Student: The target is a PH domain-containing protein from Cytophagales.

Target sequence: MEKRWVDKIYTFLVDAEGQPVSKKFDLDKNVKVVHGIVMSSDKPNLLFYRGSQRIELSGEELYPEDFESKMFMSGLAVPPDQKYKSLGNGVVAGNGELKIQFKDTHNPNAAFSAYKVIIGLLCEMK

Starting nanobody, numbered sequentially like the target: QVQLVESGGGSVQAGGSLRLSCAASGSTSNIVTMGWFRQAPGKEREGVAALNRRIGGPYYADSVKGRFTVSLDNAKNTVYLQMNSLKPEDTALYYCAALTATPLTPRLYKLTMYWGQGTQVTVSA

Predicted structure:
Amino acid sequence: MEKRWVDKIYTFLVDAEGQPVSKKFDLDKNVKVVHGIVMSSDKPNLLFYRGSQRIELSGEELYPEDFESKMFMSGLAVPPDQKYKSLGNGVVAGNGELKIQFKDTHNPNAAFSAYKVIIGLLCEMK
Amino acid sequence: QVQLVESGGGSVQAGGSLRLSCAASGSTSNIVTMGWFRQAPGKEREGVAALNRRIGGPYYADSVKGRFTVSLDNAKNTVYLQMNSLKPEDTALYYCAALTATPLTPRLYKLTMYWGQGTQVTVSA
Repeated sequence: MEKRWVDKIYTFLVDAEGQPVSKKFDLDKNVKVVHGIVMSSDKPNLLFYRGSQRIELSGEELYPEDFESKMFMSGLAVPPDQKYKSLGNGVVAGNGELKIQFKDTHNPNAAFSAYKVIIGLLCEMK
Repeated sequence: QVQLVESGGGSVQAGGSLRLSCAASGSTSNIVTMGWFRQAPGKEREGVAALNRRIGGPYYADSVKGRFTVSLDNAKNTVYLQMNSLKPEDTALYYCAALTATPLTPRLYKLTMYWGQGTQVTVSA
């Protein structure tokens, strides 16, 4: 029997310049393992230049908040059908608590306008 | 696999300029982002500048904005860091970094960061 793979999509709006955003989502209890993560936006240049974030699942870091994260925003360079960054052998869902700490910071290369942040998880279901 | 070779480091007085180069070889077609990091003695490594091969426009750390310029020659797979108005605080070992994206499955990419051995920059007062 093939493993059942499901995209789980979480979004939030950044609607004020410089506003920190703290979000907590509960994963579907039928998620067994998360195999991939992608971070995107309806305005990818704003996300790249202005955004910084830390993303955790059940206390395990999926996406660090550091300068190296700008290097990892390769999703803009990856074809749509191959968009997920591999999490290696996968992250067990655990308590299912997805935490996002996001901050918009001024950048002269991208003037502020409201943008939507999109976080995709590639999930193996029970 | 990617190999990175830095050059252009050296000693300069405050206010001076240096230009660093980093040539990439090996499986360079998978490189999506190149950048520069630095580490001063007793401090954690910090990012300096990054440039995505497709998006354009570079990203800089706040401490170097307006003084440093990163550029990329795609034909030579070489990234440059022009460092102007150097300060003693810029003294560090400078590392080139390249991020590759390698498909693992139709839906997953493995992201791998490659590092050079570093080139020393010393700025005296």

Tutor: All structures and binding changes here are computed predictions, not measurements.

Student: Is binding lost with Y59→F in the nanobody's CDR2?

Tutor: No, a gain is predicted, and this becomes the working design. Y59 lies against target F48, Y49, F67 and K70, while phenylalanine keeps only F67 and K70. The contacts don't explain the gain, though shedding a hydroxyl may suit this largely aromatic patch.

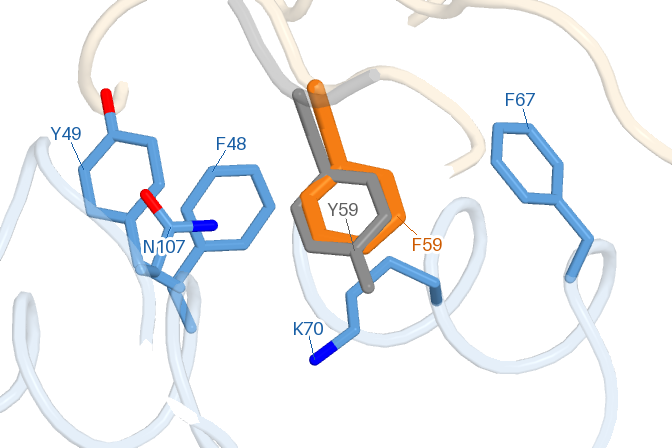
Y59→F beside target F48, Y49, F67 and K70, with the old side chain gray, the new one orange and target residues blue. Each close-up shows one of several predicted models, with close polar atoms joined by dashes; the description keeps to bonds found in a majority of the models.

Student: Does N30→R in CDR1 leave binding intact?

Tutor: Yes, predicted binding is essentially untouched. Neither side chain makes steady contact with the target, so the added charge apparently finds no partner. N30 stays.

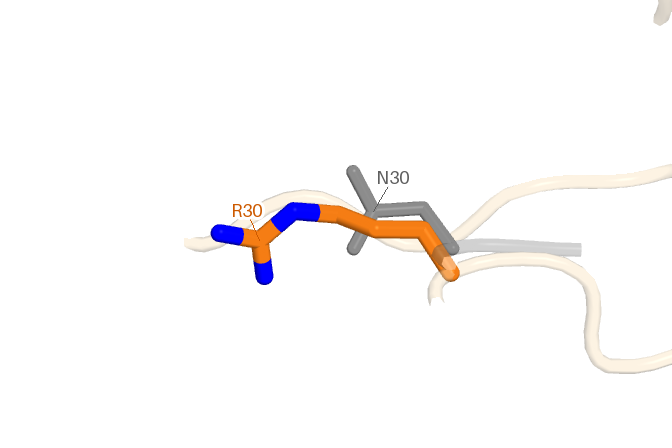
N30→R, with no target residue near enough to draw.

Student: Does the nanobody bind better with P106→S in CDR3?

Tutor: No, about the same in the model. Proline grazes target Q82 and K83, and serine only Q82. CDR2 picks up contacts elsewhere without a clear benefit, so P106 stays.

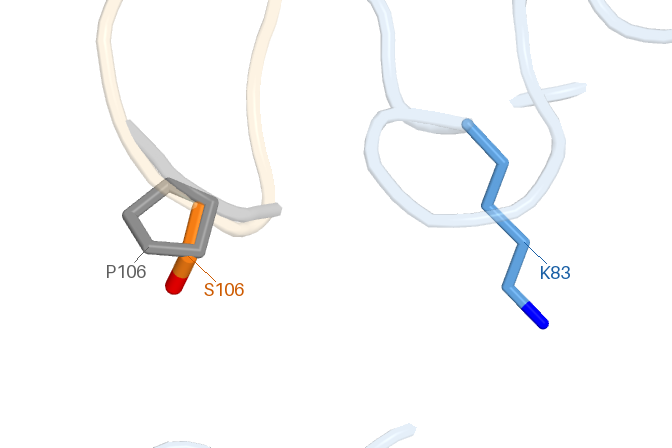
P106→S near target K83.

Student: Is R107→P in CDR3 likely to gain or lose affinity?

Tutor: Likely to lose a great deal, and no reliable pose emerges. R107 forms a salt bridge with target D7, rests on L122 and pairs its backbone with Y84. Proline has neither the charge nor a backbone NH, and it restricts the loop's shape, so any of these could matter.

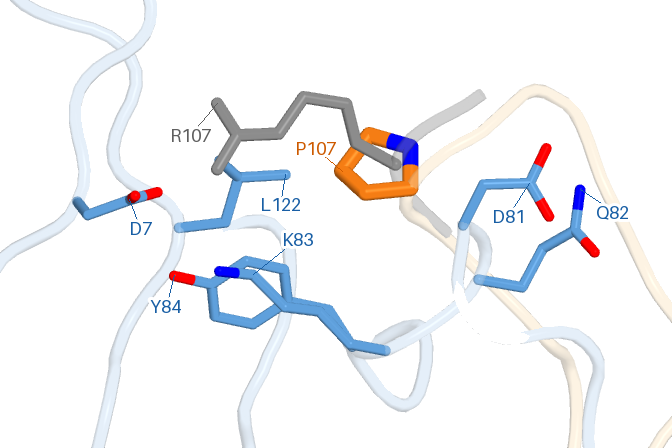
R107→P with target D7, Y84 and L122.

Student: What do I55→L and G57→M in CDR2, with Y109→F in CDR3, do to affinity?

Tutor: They raise predicted affinity, and all three enter the working design. G57 offers a backbone hydrogen bond to target Y49, whereas methionine lays a side chain across N45, F48 and Y49. F109 keeps the backbone bonds to target Y84 and S86 and contact with K83, trading V78 for packing against F72, Y84 and K85. Position 55 goes from brushing target S74 and L76 to no steady contact. Added nonpolar packing may explain the gain, but no single change can take the credit.

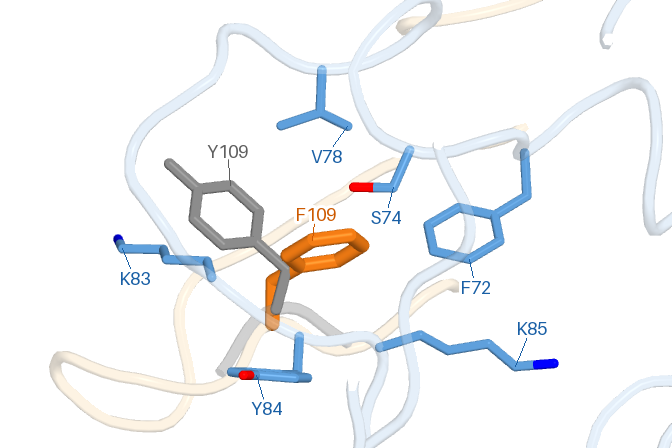
Y109→F among target F72, V78, K83, Y84 and K85.

Student: Is binding lost with L108→P in CDR3?

Tutor: Yes, predicted binding declines sharply, with no dependable pose. L108 nestles among target W5, Y84, S86 and L122. Proline probably fills that space poorly and may distort the neighboring backbone pairing.

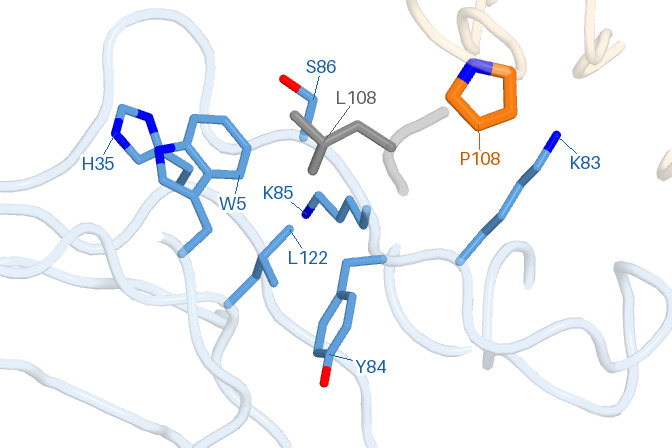
L108→P laid onto the earlier design's pose, near target W5, Y84, S86 and L122.

Student: Does P58→G in CDR2 leave binding intact?

Tutor: Yes, it is predicted to hold. Proline only skims target F48 and Y49, and glycine skims Y49 and N109. Binder L55 takes over from M57 against target F48. The proline ring seems to contribute little, but with no gain, it stays.

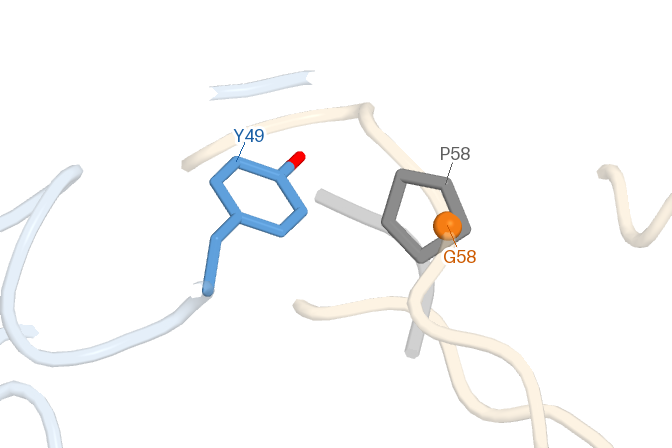
P58→G beside target Y49.

Student: Does the nanobody bind better with R54→I and F59→Y in CDR2, plus F109→Y?

Tutor: No, the prediction is far worse, and the pose moves. Isoleucine loses R54's light contact with target A77, V78 and P80. Y59 merely grazes target K70, giving up F48 and F67. Y109 gains a hydrogen bond to target S74 but leaves F72. Lost aromatic packing may contribute, although the three effects can't be separated.

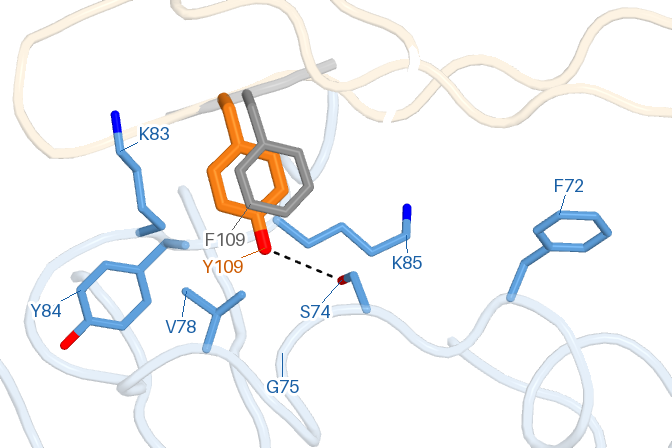
F109→Y with target F72, S74, K83, Y84 and K85.

Student: Assess whether N52→R in CDR2, together with M57→T and F109→I, is likely to gain or lose affinity.

Tutor: Likely to lose heavily, with a displaced pose. N52 only brushes target A77, and arginine reaches L76. However, T57 retains just a trace of contact with target Y49, and I109 keeps its backbone bonds but packs only against K83. Binder A50 and F59 also leave target F67. The smaller side chains at 57 and 109 plausibly cover too little surface.

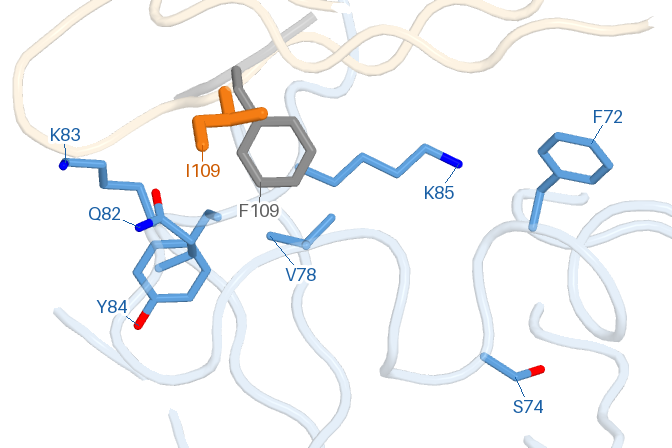
F109→I among target F72, K83, Y84 and K85.

Student: What does R54→G alone do to affinity?

Tutor: It greatly reduces predicted affinity. Glycine loses the faint contact with target A77, V78 and P80, and the nanobody shifts: its T33 moves from target M71 to F72, L99 leaves M71, and A50 leaves F67. R54's own contacts hardly explain so large a loss. It may help hold CDR2 in position.

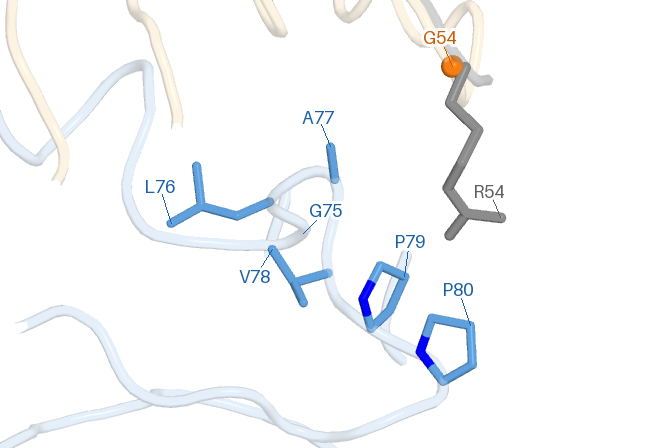
R54→G beside target A77, V78, P79 and P80.

Student: Is binding lost with N52→R, L108→I and, also in CDR3, L111→R?

Tutor: Yes, the predicted decline is steep, and no pose can be trusted. L111 normally lies on target F72 and K85, where arginine would bring positive charge near a lysine. Isoleucine's branching may also fit L108's site poorly, and R52 adds bulk near target A77. Which matters most is unresolved.

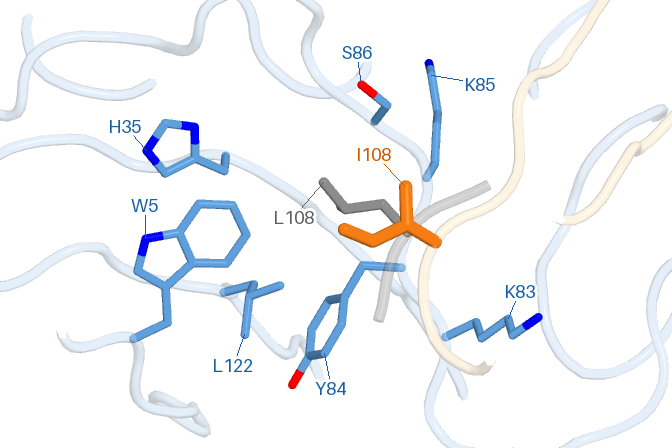
L108→I laid onto the earlier design's pose, near target W5, Y84, S86 and L122.

Student: Does combining R54→I, M57→T and F109→Y leave binding intact?

Tutor: No, it severely impairs predicted binding and leaves the pose uncertain. It removes the arginine, shortens the side chain covering target N45, F48 and Y49, and restores a hydroxyl near F72. The starting design docks with Y109, so tyrosine alone seems an unlikely explanation.

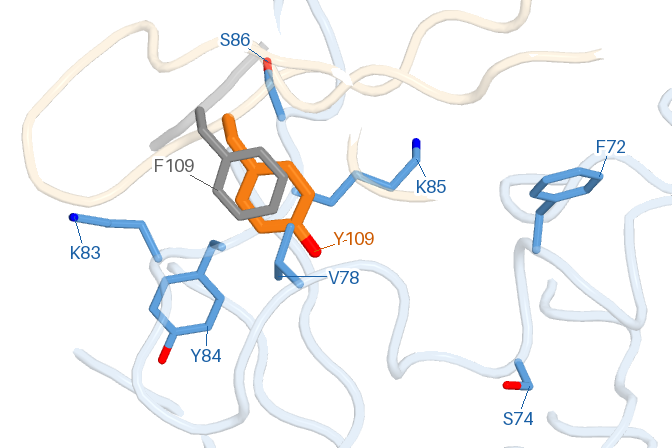
F109→Y near target F72, S74, K83, Y84 and K85.

Student: Does the nanobody bind better with L55→F, P106→I and L111→E?

Tutor: No, far worse in the model, with no credible pose. L55 has no steady contact and P106 only grazes target K83, so suspicion falls on L111. Glutamate might pair with target K85, but it would put charge against F72. That remains an inference, since three residues change.

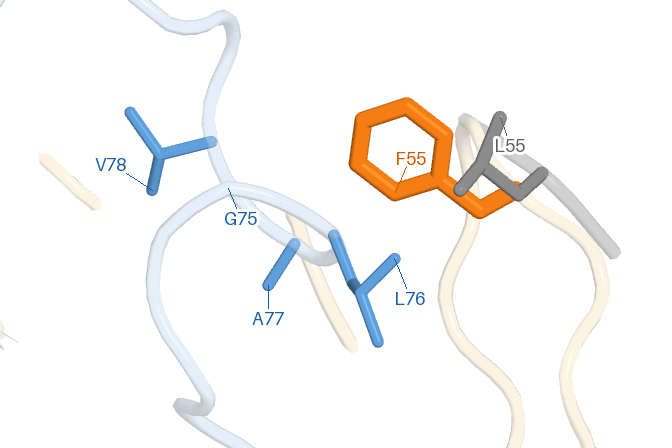
L55→F laid onto the earlier design's pose, near target G75, L76, A77 and V78.

Student: Is N52→Q likely to gain or lose affinity?

Tutor: Likely to gain, and it joins the working design. Asparagine scarcely reaches target A77, while glutamine packs against F48 and L76. Its extra methylene seems to supply reach without charge. The gain comes even though binder L108 loses contact with target W5.

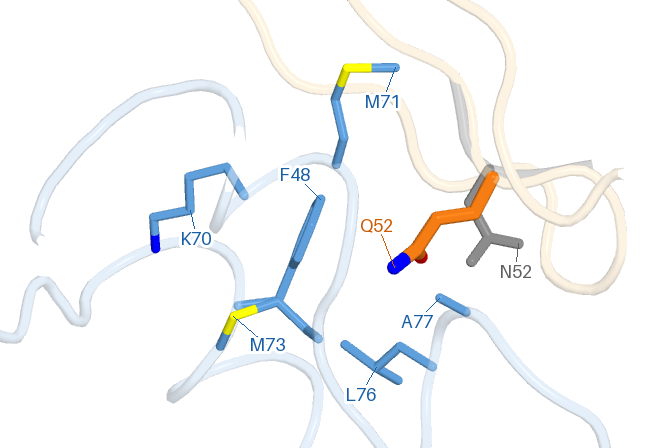
N52→Q with target F48, L76 and A77.

Student: What does F59→M do to affinity?

Tutor: It lowers predicted affinity, so F59 stays. Methionine keeps target F48 and K70 but exchanges F67 for M71. A flat ring probably fits against F67 better than a flexible chain does.

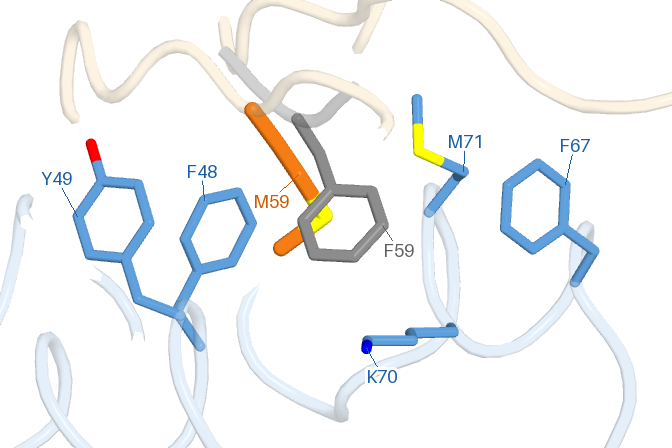
F59→M among target F48, F67, K70 and M71.

Student: Is binding lost with L108→W?

Tutor: Yes, a large loss is predicted, with no convincing pose. Leucine now sits among target H35, Y84, S86 and L122, and tryptophan is probably too bulky there. Together with the proline result, this suggests a site that is particular about shape.

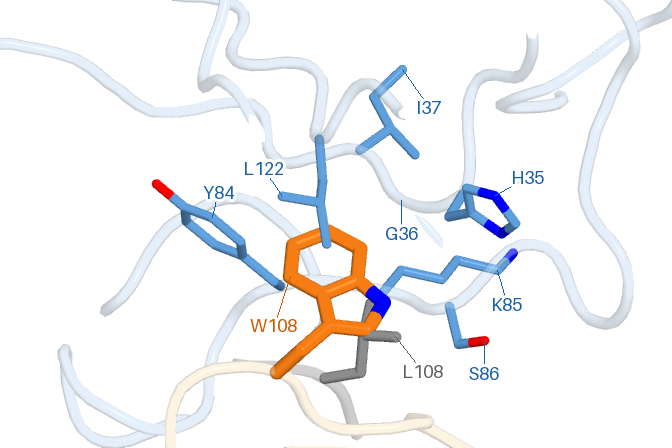
L108→W near target H35, Y84, S86 and L122.

Student: Which design is best overall?

Tutor: The working design, carrying N52→Q, I55→L, G57→M, Y59→F and Y109→F. It is predicted to bind far better than the start, with a confidently modelled interface.

Final sequence: QVQLVESGGGSVQAGGSLRLSCAASGSTSNIVTMGWFRQAPGKEREGVAALQRRLGMPFYADSVKGRFTVSLDNAKNTVYLQMNSLKPEDTALYYCAALTATPLTPRLFKLTMYWGQGTQVTVSA

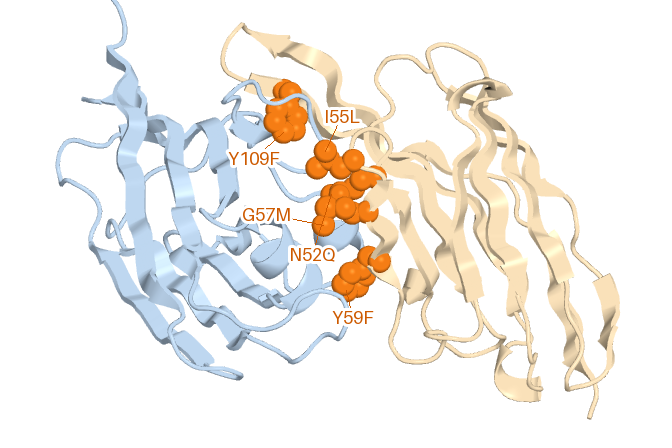
The final complex, with the target pale blue, the binder pale orange and side chains that differ from the start as orange spheres.

Student: What does this target want from a binder?

Tutor: The predictions favor a CDR3 whose backbone pairs with the target strand at Y84 and S86. Along that loop, they favor arginine at 107 facing target D7, leucine at 108 against L122, and phenylalanine at 109 and leucine at 111 covering F72. The evidence for those last two comes only from combined changes.

On the target's helical patch around F48, Y49 and F67, they favor uncharged CDR2 side chains with enough reach: glutamine at 52, phenylalanine at 59 and probably methionine at 57. R54 is worth keeping despite its modest contact. Binder T33, F37, L99 and M113 surround target M71, though no variant changes them, while positions 30, 58 and 106 tolerate the single changes tried.

The predictions argue against proline at 107 or 108, tryptophan at 108, glycine at 54, and tyrosine or methionine at 59. Less certainly, they also disfavor charge at 111 and smaller side chains at 57 and 109.